Computed Substitutions at the Interface of a Minibinder and a CMP/dCMP-Type Deaminase Domain Protein

The target is a CMP/dCMP-type deaminase domain-containing protein from an unclassified member of Candidatus Bathyarchaeota, and the binder is a minibinder of 66 residues. All structures and binding outcomes described here are computed predictions; none has been measured in a laboratory.

Target sequence: MTQHEEFIRICHQLAIEAGKNGDHPFGAVLVVDDKILMKAKNTVNTDKDQTRHAELNLVVASQRAYPPDLIKNSTLYASTAPCLMCTAAMWSAGIRRIVYSVTYETFAKKIPGKYRYIKCGEVYSQLGTEAEITEGVLEEEGLRVYDYWPKK
Starting design, the first template: MTVRELYELAKRLEENPDIEQARMVIVELAKKARSPKSFKDPEEKRLADEGFEIAAEIAQEILAQQ

In silico complex, binder last:
């Protein structure tokens, strides 16, 4: 089991917790030097705020607690491919290493919806920013979190 | 501060949580992890990792109450 797999499994656990709370099942962690700096999960229903994605909550909380240099040296892990809003927040916070489990292509097959999607790596590339992006880590395992997608 | 001193501060935070001290422990341990003299002693590395984890958990708990 790689280090990425360890942290991705924590993202999956957070996603399941969000689903059990009635939120969308998405989780994220911020890691520095192989240690977790911050954990977050989706709270869109809990907070009645459609912007409360796991990655956005993570970026906001981390910037409140820690200096920019620490955040720049971190890796963001997510259970599902970050959306455009979250990617922009990550970019603004200086995050340049990103790992996620379920790709958008796989997510879209599992959860019906009509979304235009721009890959996280494509956003960084078009902004002229080099980033280390790893996708698909434990993707099959990660699909299980959507079993906790709350009913209406 | 030394790694052991930072670890001991983290332990005290368990009884008296403080966001600024938790932040300082994390920042200082991260700096030491990146220095050329980073943890050659396995016991020192263990204390640094434990101190970091304690402080990070406490910082997050404080922020979650806001």
């Amino acid at each position: 089991m790689t280090q990425h797999e360890e942290f991705i499994r924590i993202c999956h656990q957070l996603a399941i917790e969000a689903g059990k709370n009635g939120d969308h099942p998405f989780g994220a962690v911020l890691v520095v030097d192989d240690k977790i700096l911050m954990k977050a999960k989706n709270t869109v229903n809990t907070d009645k705020d459609q912007t409360r994605h796991a990655e956005l909550n993570l970026v906001v909380a981390s910037q409140r607690a820690y200096p920019p240099d620490l955040i720049k040296n971190s890796t963001l892990y997510a259970s599902t491919a970050p959306c455009l809003m979250c990617t922009a927040a990550m970019w603004s916070a200086g995050i340049r290493r990103i790992v996620y489990s379920v790709t958008y292509e796989t997510f879209a097959k599992k959860i019906p919806g009509k979304y235009r999607y721009i890959k996280c790596g494509e956003v960084y590339s078009q902004l002229g920013t080099e980033a280390e992006i790893t996708e698909g880590v434990l993707e099959e395992e990660g699909l299980r979190v959507y079993d906790y997608w709350p009913k209406k | 501060m030394t790694v052991r001193e930072l670890y001991e501060l983290a332990k005290r935070l368990e009884e008296n949580p403080d966001i600024e001290q938790a932040r300082m422990v994390i920042v200082e341990l991260a700096k030491k992890a990146r220095s050329p003299k980073s943890f050659k002693d396995p016991e020192e590395k263990r204390l640094a990792d434990e101190g970091f984890e304690i402080a990070a958990e406490i910082a997050q708990e404080i922020l979650a109450q806001q």

The first trial makes one substitution, Gln60Phe, in the binder's third helix. In the template, Gln60 lies against target Met38 and Lys39 and hydrogen-bonds to the backbone of Lys39. Here's the takeaway for Gln60Phe: binding is predicted to deteriorate sharply. The model no longer finds a reliable placement for the binder, and the template stays as it was. Phenylalanine cannot make the side-chain hydrogen bond that glutamine makes, which probably contributes.

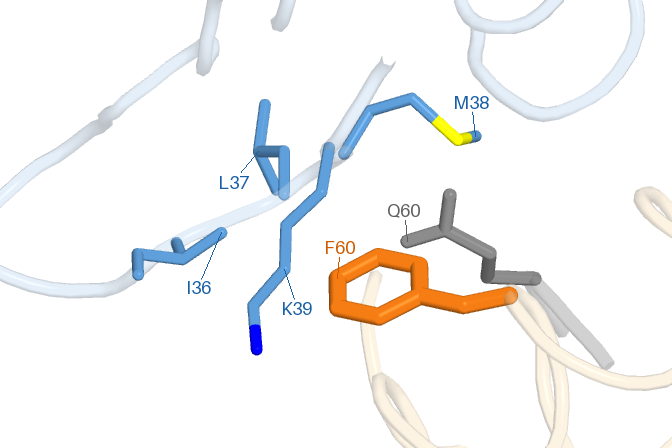
Close-up of Gln60Phe near target Ile36, Leu37, Met38 and Lys39, with the old side chain gray, the new one orange and the target's residues blue. The close-ups each come from a single predicted structure, whose polar contacts are dashed; some don't hold up in repeat predictions, and the text doesn't count them.

The next trial combines Ala30Asn/Ala33Asn/Asp49Tyr/Ala59Leu. On helix 2, Ala30 lightly contacts target Asp33 and Leu70, and Ala33 lightly contacts Asp33. On helix 3, Asp49 forms a salt bridge with target Lys35, and Ala59 brushes Tyr66. The Ala30Asn/Ala33Asn/Asp49Tyr/Ala59Leu variant is predicted to show far weaker binding than the template, which is kept. Its pose cannot be trusted, so the four effects cannot be separated, though tyrosine does lack the charge that pairs Asp49 with Lys35.

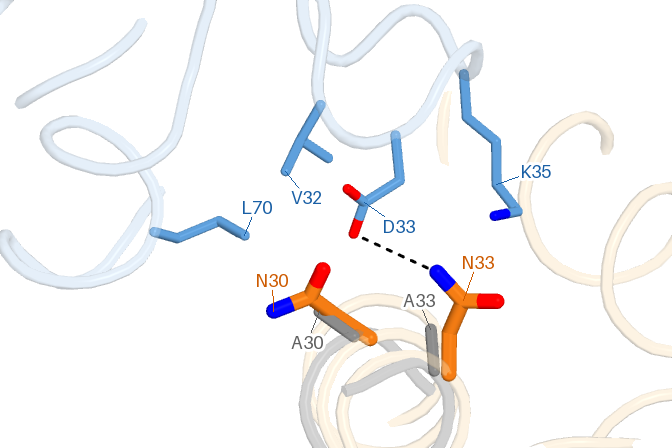
Close-up of Ala30Asn and Ala33Asn near target Val32, Asp33, Lys35 and Leu70.

Ala30Ser is then tried alone, at the same helix 2 position beside target Asp33 and Leu70. What Ala30Ser is predicted to do to binding is strengthen it, and the serine joins the template. Ser30 still makes only light contacts, now with target Val32 as well as Asp33 and Leu70, while the binder's Ile26 gains a contact with Leu37. A plausible reason is that serine adds polarity near a charged aspartate at little cost in size.

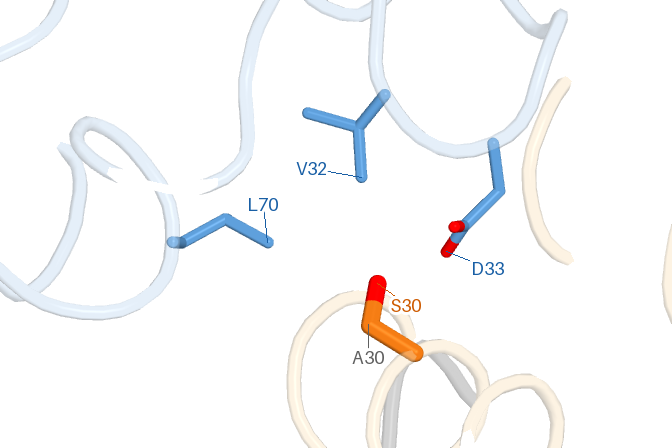
Close-up of Ala30Ser near target Val32, Asp33 and Leu70.

Arg23Leu/Ser30Asn/Arg34His/Gln60Glu follows. Arg23, on helix 2, hydrogen-bonds to the backbone of target Ala65 and lies against Ala65 and Tyr66. Ser30 has the light contacts just described, Arg34 forms a salt bridge with target Asp33 and rests on Asn73, and Gln60 is at Met38 and Lys39. Here's the takeaway for Arg23Leu/Ser30Asn/Arg34His/Gln60Glu: binding is expected to deteriorate badly, and the template is unchanged. No dependable pose emerges. Losing the arginine at position 23 removes a polar partner for the target backbone, but no single substitution can be blamed.

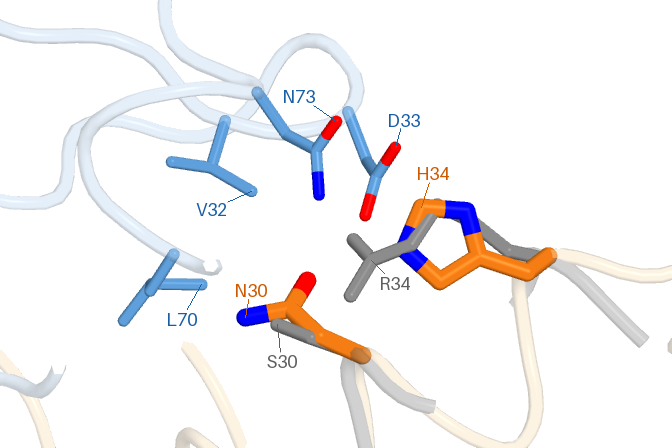
Close-up of Arg34His and Ser30Asn near target Val32, Asp33, Leu70 and Asn73, with the variant laid onto the earlier design's pose.

The next set, Phe52Tyr/Glu53Leu/Ala56Tyr/Ala59Tyr, lies entirely on helix 3. Phe52 covers target Lys35 and Leu37, Glu53 lightly contacts Lys35, Ala56 sits against Leu37, and Ala59 touches Tyr66 lightly. The Phe52Tyr/Glu53Leu/Ala56Tyr/Ala59Tyr variant is predicted to show much weaker binding than the template, which remains in place. The prediction gives no firm placement. Two alanines become bulky tyrosines, so crowding is a likely factor.

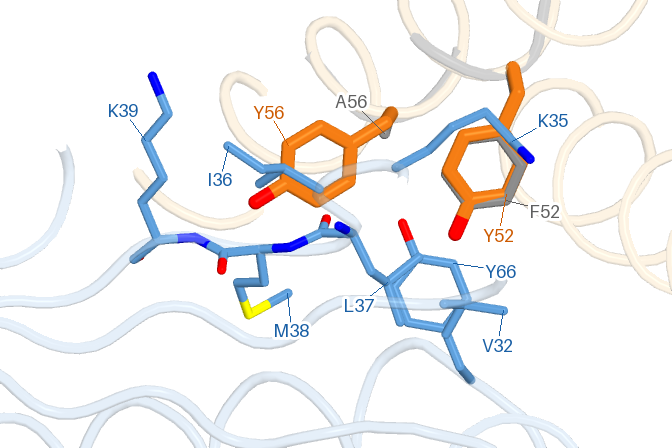
Close-up of Phe52Tyr and Ala56Tyr near target Val32, Lys35, Ile36, Leu37, Met38, Lys39 and Tyr66, with the variant laid onto the earlier design's pose.

Ile26Val/Pro42Glu pairs a helix 2 contact with a helix 3 residue that has no steady contact with the target. Ile26 lies against target Leu37 and Tyr66. What Ile26Val/Pro42Glu is predicted to do to binding is strengthen it, and both substitutions are carried forward. Val26 keeps Tyr66 but gives up Leu37; elsewhere, the binder's Glu53 hydrogen-bonds to the backbone of target Ile36, and Leu63 settles against Ala65. The slimmer valine may allow this adjustment, but the share owed to Glu42 is unknown.

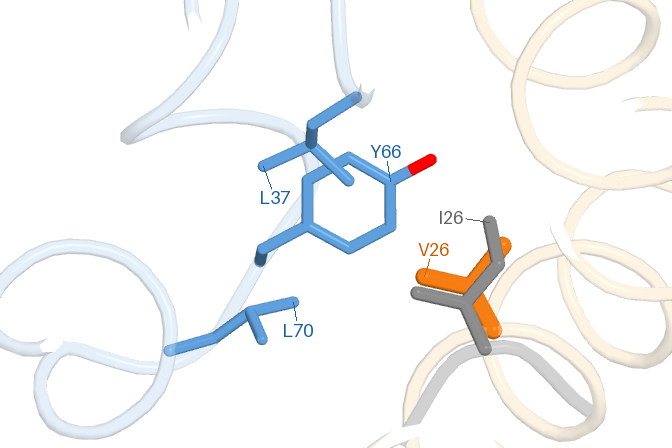
Close-up of Ile26Val near target Leu37, Tyr66 and Leu70.

Ala56Arg is a single substitution on helix 3, where the alanine rests against target Leu37. Here's the takeaway for Ala56Arg: binding is predicted to deteriorate sharply, so alanine is retained. Arg56 does gain contacts, with Ile36, Leu37 and the backbone of Ile36. However, it brings a positive charge close to target Lys39, and the binder's Asp49, Phe52 and Glu53 lose packing against Lys35 or Leu37. Like-charge repulsion and added bulk probably outweigh the gains.

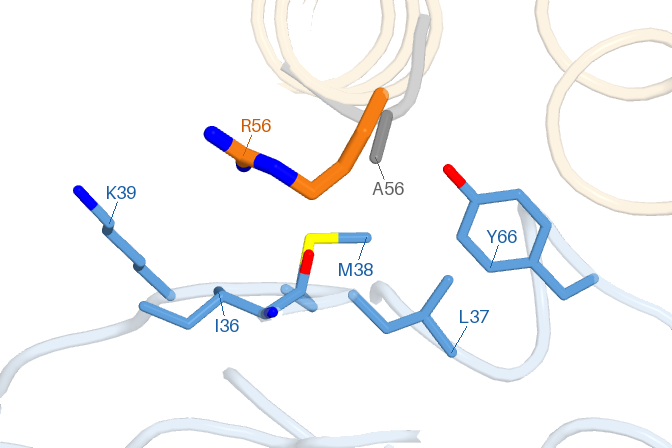
Close-up of Ala56Arg near target Ile36, Leu37, Met38, Lys39 and Tyr66.

Arg34Val/Ala56Arg repeats that substitution and also replaces Arg34, the helix 2 partner of target Asp33 and neighbor of Asn73. The Arg34Val/Ala56Arg variant is predicted to show far weaker binding than the template, which is retained. The modelled pose is now unreliable. Valine cannot form the salt bridge, but since Ala56Arg is already predicted to be harmful alone, the cost of Arg34Val stays unresolved.

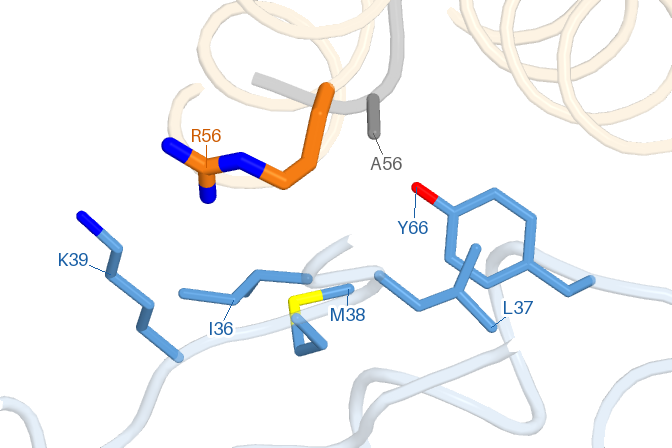
Close-up of Ala56Arg near target Ile36, Leu37, Met38, Lys39 and Tyr66.

Val26Ala/Val27Ala/Glu53Val/Ala59Leu trims two helix 2 valines, which lie against target Tyr66 and Pro67 respectively. It also changes two helix 3 residues: Glu53, in contact with Lys35 and the backbone of Ile36, and Ala59, lightly touching Tyr66. What Val26Ala/Val27Ala/Glu53Val/Ala59Leu is predicted to do to binding is weaken it greatly, and the template stands. The binder shifts on the target. Both new alanines keep their contacts and Leu59 adds Ala65, but Val53 has no steady contact, and Arg23 loses its hydrogen bond to the backbone of Ala65. Valine cannot replace glutamate's polar interactions, a probable part of the loss.

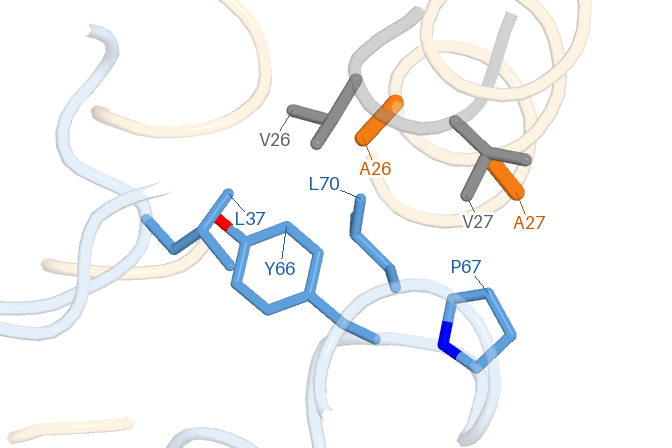
Close-up of Val26Ala and Val27Ala near target Leu37, Tyr66, Pro67 and Leu70.

In Arg4Glu/Gln21Glu/Ala22Val/Leu63Ile, the first three positions, one on helix 1 and two on helix 2, have no steady target contact. Leu63, on helix 3, lies against target Ala65. Here's the takeaway for Arg4Glu/Gln21Glu/Ala22Val/Leu63Ile: binding is predicted to improve, and all four substitutions enter the template. Ile63 now meets target Ala61, Arg64 and Ala65, Arg23 reaches Pro67, and Ser30 hydrogen-bonds to Asp33. Contacts from Glu53 and Ala56 are lost in exchange. The broader contact at Ile63 may help, but the credit cannot be divided.

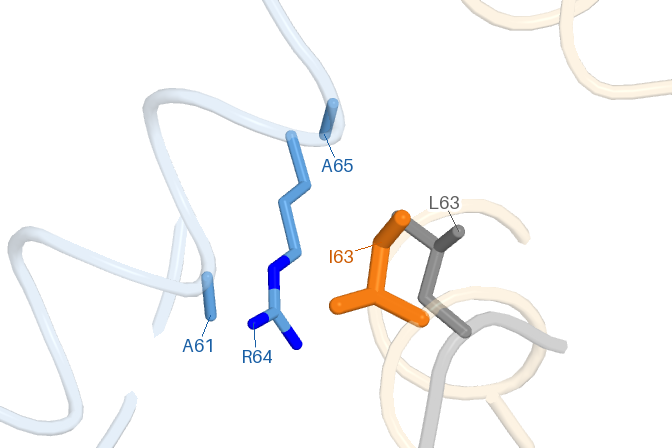
Close-up of Leu63Ile near target Ala61, Arg64 and Ala65.

Ala59Leu/Ile63Gln changes two helix 3 neighbors: Ala59, against target Tyr66, and Ile63, against Ala61, Arg64 and Ala65. The Ala59Leu/Ile63Gln variant is predicted to show far weaker binding than the template, which is unchanged. Leu59 adds contact with Ala65 and Gln63 hydrogen-bonds to the backbone of Ala61, yet Arg23 loses its contacts with Pro67 and the backbone of Arg64. Polar glutamine gives up the hydrophobic packing of isoleucine, one possible reason.

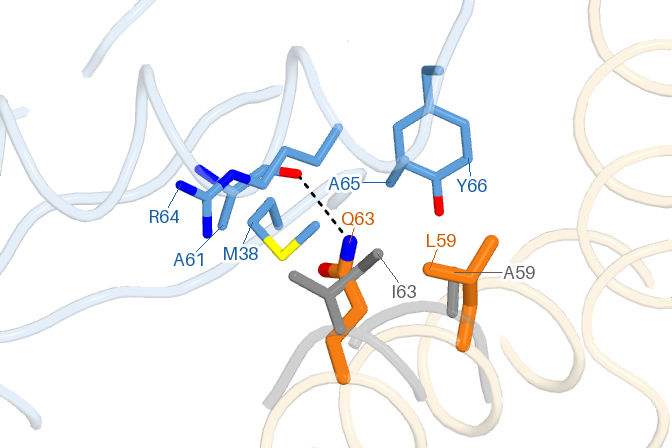
Close-up of Ile63Gln and Ala59Leu near target Met38, Ala61, Arg64, Ala65 and Tyr66.

Ala59Leu is next tested alone, from the same alanine contact with target Tyr66. What Ala59Leu is predicted to do to binding is weaken it severely, and alanine stays. Leu59 again touches both Ala65 and Tyr66, but contacts on helix 2 disappear: Arg23 with Pro67, and Ser30 and Ala33 with Asp33. The larger side chain probably disturbs the fit around it.

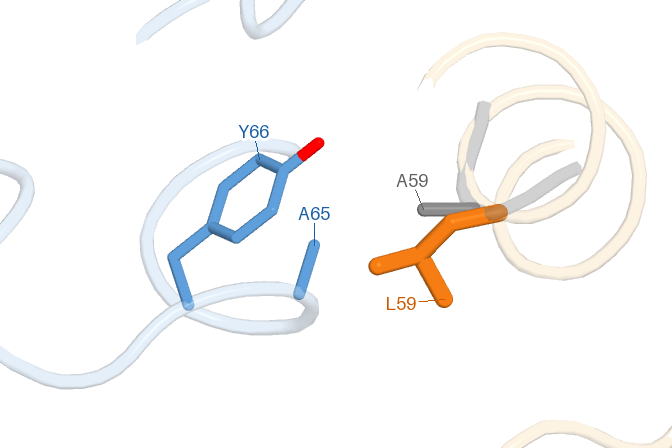
Close-up of Ala59Leu near target Ala65 and Tyr66.

Arg34Met/Phe52Tyr/Glu57Ile/Ala59Pro spans both helices. Arg34 contacts target Asp33 and Asn73, Phe52 covers Val32, Lys35 and Leu37, Glu57 has no steady contact, and Ala59 meets Tyr66. Here's the takeaway for Arg34Met/Phe52Tyr/Glu57Ile/Ala59Pro: binding is expected to deteriorate drastically, leaving the template as before. The computed complex has no trustworthy arrangement. Proline fits poorly within a helix, which may matter here, but the set does not isolate it.

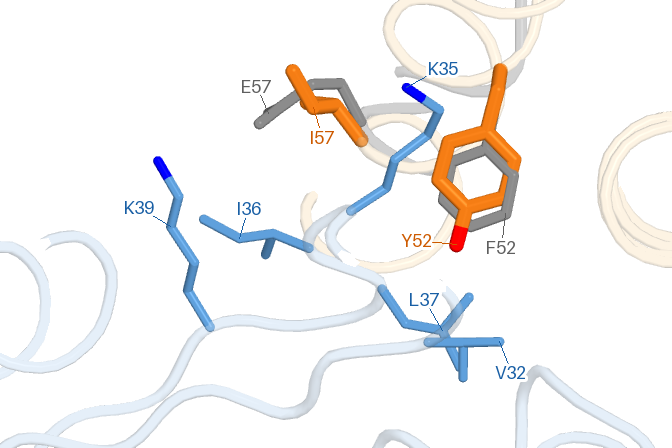
Close-up of Phe52Tyr and Glu57Ile near target Val32, Lys35, Ile36, Leu37 and Lys39.

Arg23Leu/Phe52Arg/Gln60Glu/Ile63Thr replaces four contact residues. Arg23 hydrogen-bonds to the backbone of target Arg64 and Ala65 and meets Pro67; Phe52 covers Val32, Lys35 and Leu37; Gln60 engages Met38 and Lys39; Ile63 sits against Ala61, Arg64 and Ala65. The Arg23Leu/Phe52Arg/Gln60Glu/Ile63Thr variant is predicted to show far weaker binding than the template, which is kept. Again, the model cannot place the binder with confidence. An arginine at position 52 would put positive charge near Lys35, a likely handicap among several.

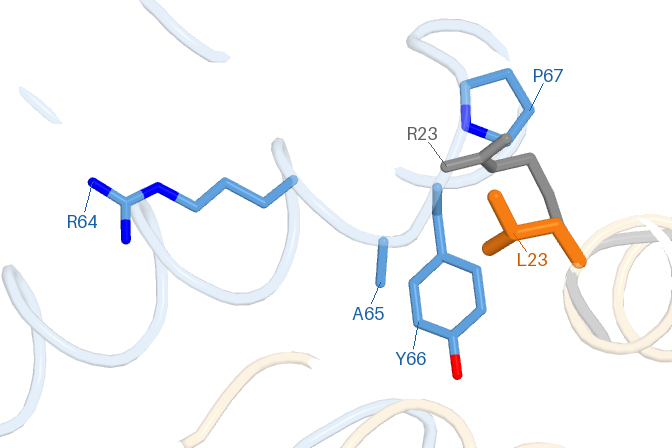
Close-up of Arg23Leu near target Arg64, Ala65, Tyr66 and Pro67, with the variant laid onto the earlier design's pose.

Ile19Leu/Ser35Ala/Ala59Gly/Glu61Arg touches helix 2, a loop and helix 3. Only Ala59 has a steady target contact beforehand, with Tyr66. What Ile19Leu/Ser35Ala/Ala59Gly/Glu61Arg is predicted to do to binding is strengthen it, and the full set is adopted. Leu19 now reaches target Ala65, Gly59 touches Tyr66 only lightly, Val22 gains Tyr66, and Ala56 regains Leu37. Glycine's small size may permit a closer fit, but the four substitutions are not separated.

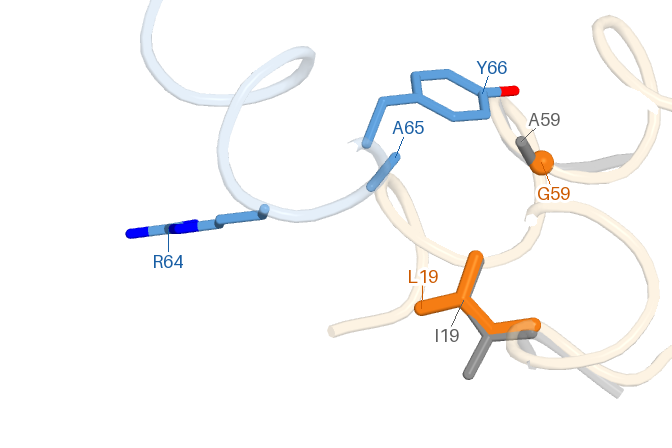
Close-up of Ala59Gly and Ile19Leu near target Arg64, Ala65 and Tyr66.

Ser30Lys returns to helix 2, where Ser30 hydrogen-bonds to target Asp33. Here's the takeaway for Ser30Lys: binding is predicted to deteriorate sharply, and serine is retained. Lys30 forms a salt bridge with Asp33 and also contacts Val32 and Leu70, but Ala33, Arg34 and Ala56 lose contacts with Asp33, Asn73 and Leu37 respectively. The charge suits aspartate, so the longer side chain's bulk is the likelier problem.

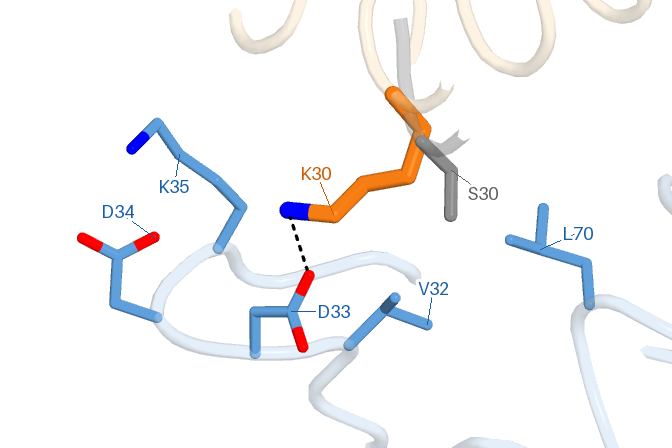
Close-up of Ser30Lys near target Val32, Asp33, Asp34, Lys35 and Leu70.

The overall best is therefore the template that includes Ile19Leu/Ser35Ala/Ala59Gly/Glu61Arg, predicted to bind far more strongly than the starting design.

Final design: MTVEELYELAKRLEENPDLEEVRMVVVELSKKARAPKSFKDEEEKRLADEGFEIAAEIGQRIIAQQ

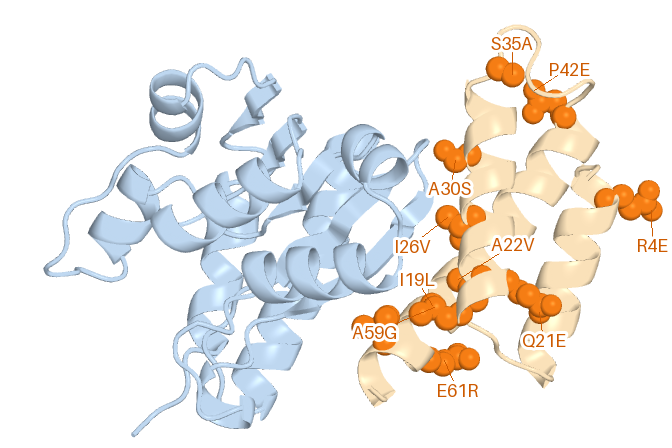
The whole final complex, with the target pale blue, the binder pale orange and the side chains that differ from the start shown as orange spheres.

The predictions favor a binder that lays two helices on this target and matches its side chains to each patch. On helix 2, Arg23 serves the backbone at target Arg64 and Ala65, Arg34 pairs with Asp33, and Val26 and Val27 cover Tyr66 and Pro67. Position 30 favors a small polar serine: lysine fails alone, and asparagine appears only in failing groups. On helix 3, acidic Asp49 and Glu53 suit Lys35, aromatic Phe52 covers Lys35 and Leu37, and Gln60 serves Met38 and the backbone of Lys39. Ile63 offers a hydrophobic contact to Ala61, Arg64 and Ala65.

Small residues matter where the helices come close to the target. Position 56 favors alanine, since arginine is predicted to be harmful alone. Position 59 favors alanine or glycine, since leucine is predicted to be harmful alone, even though it gains a contact. The clearest things to avoid are bulk at positions 30, 56 and 59, and phenylalanine in place of Gln60. Replacing Arg23, Arg34, Asp49, Phe52 or Glu53 also looks unwise, but with less certainty, because those changes were only tried in combination. Finally, an added contact, even a salt bridge, is no guarantee of stronger predicted binding if it costs the surrounding fit.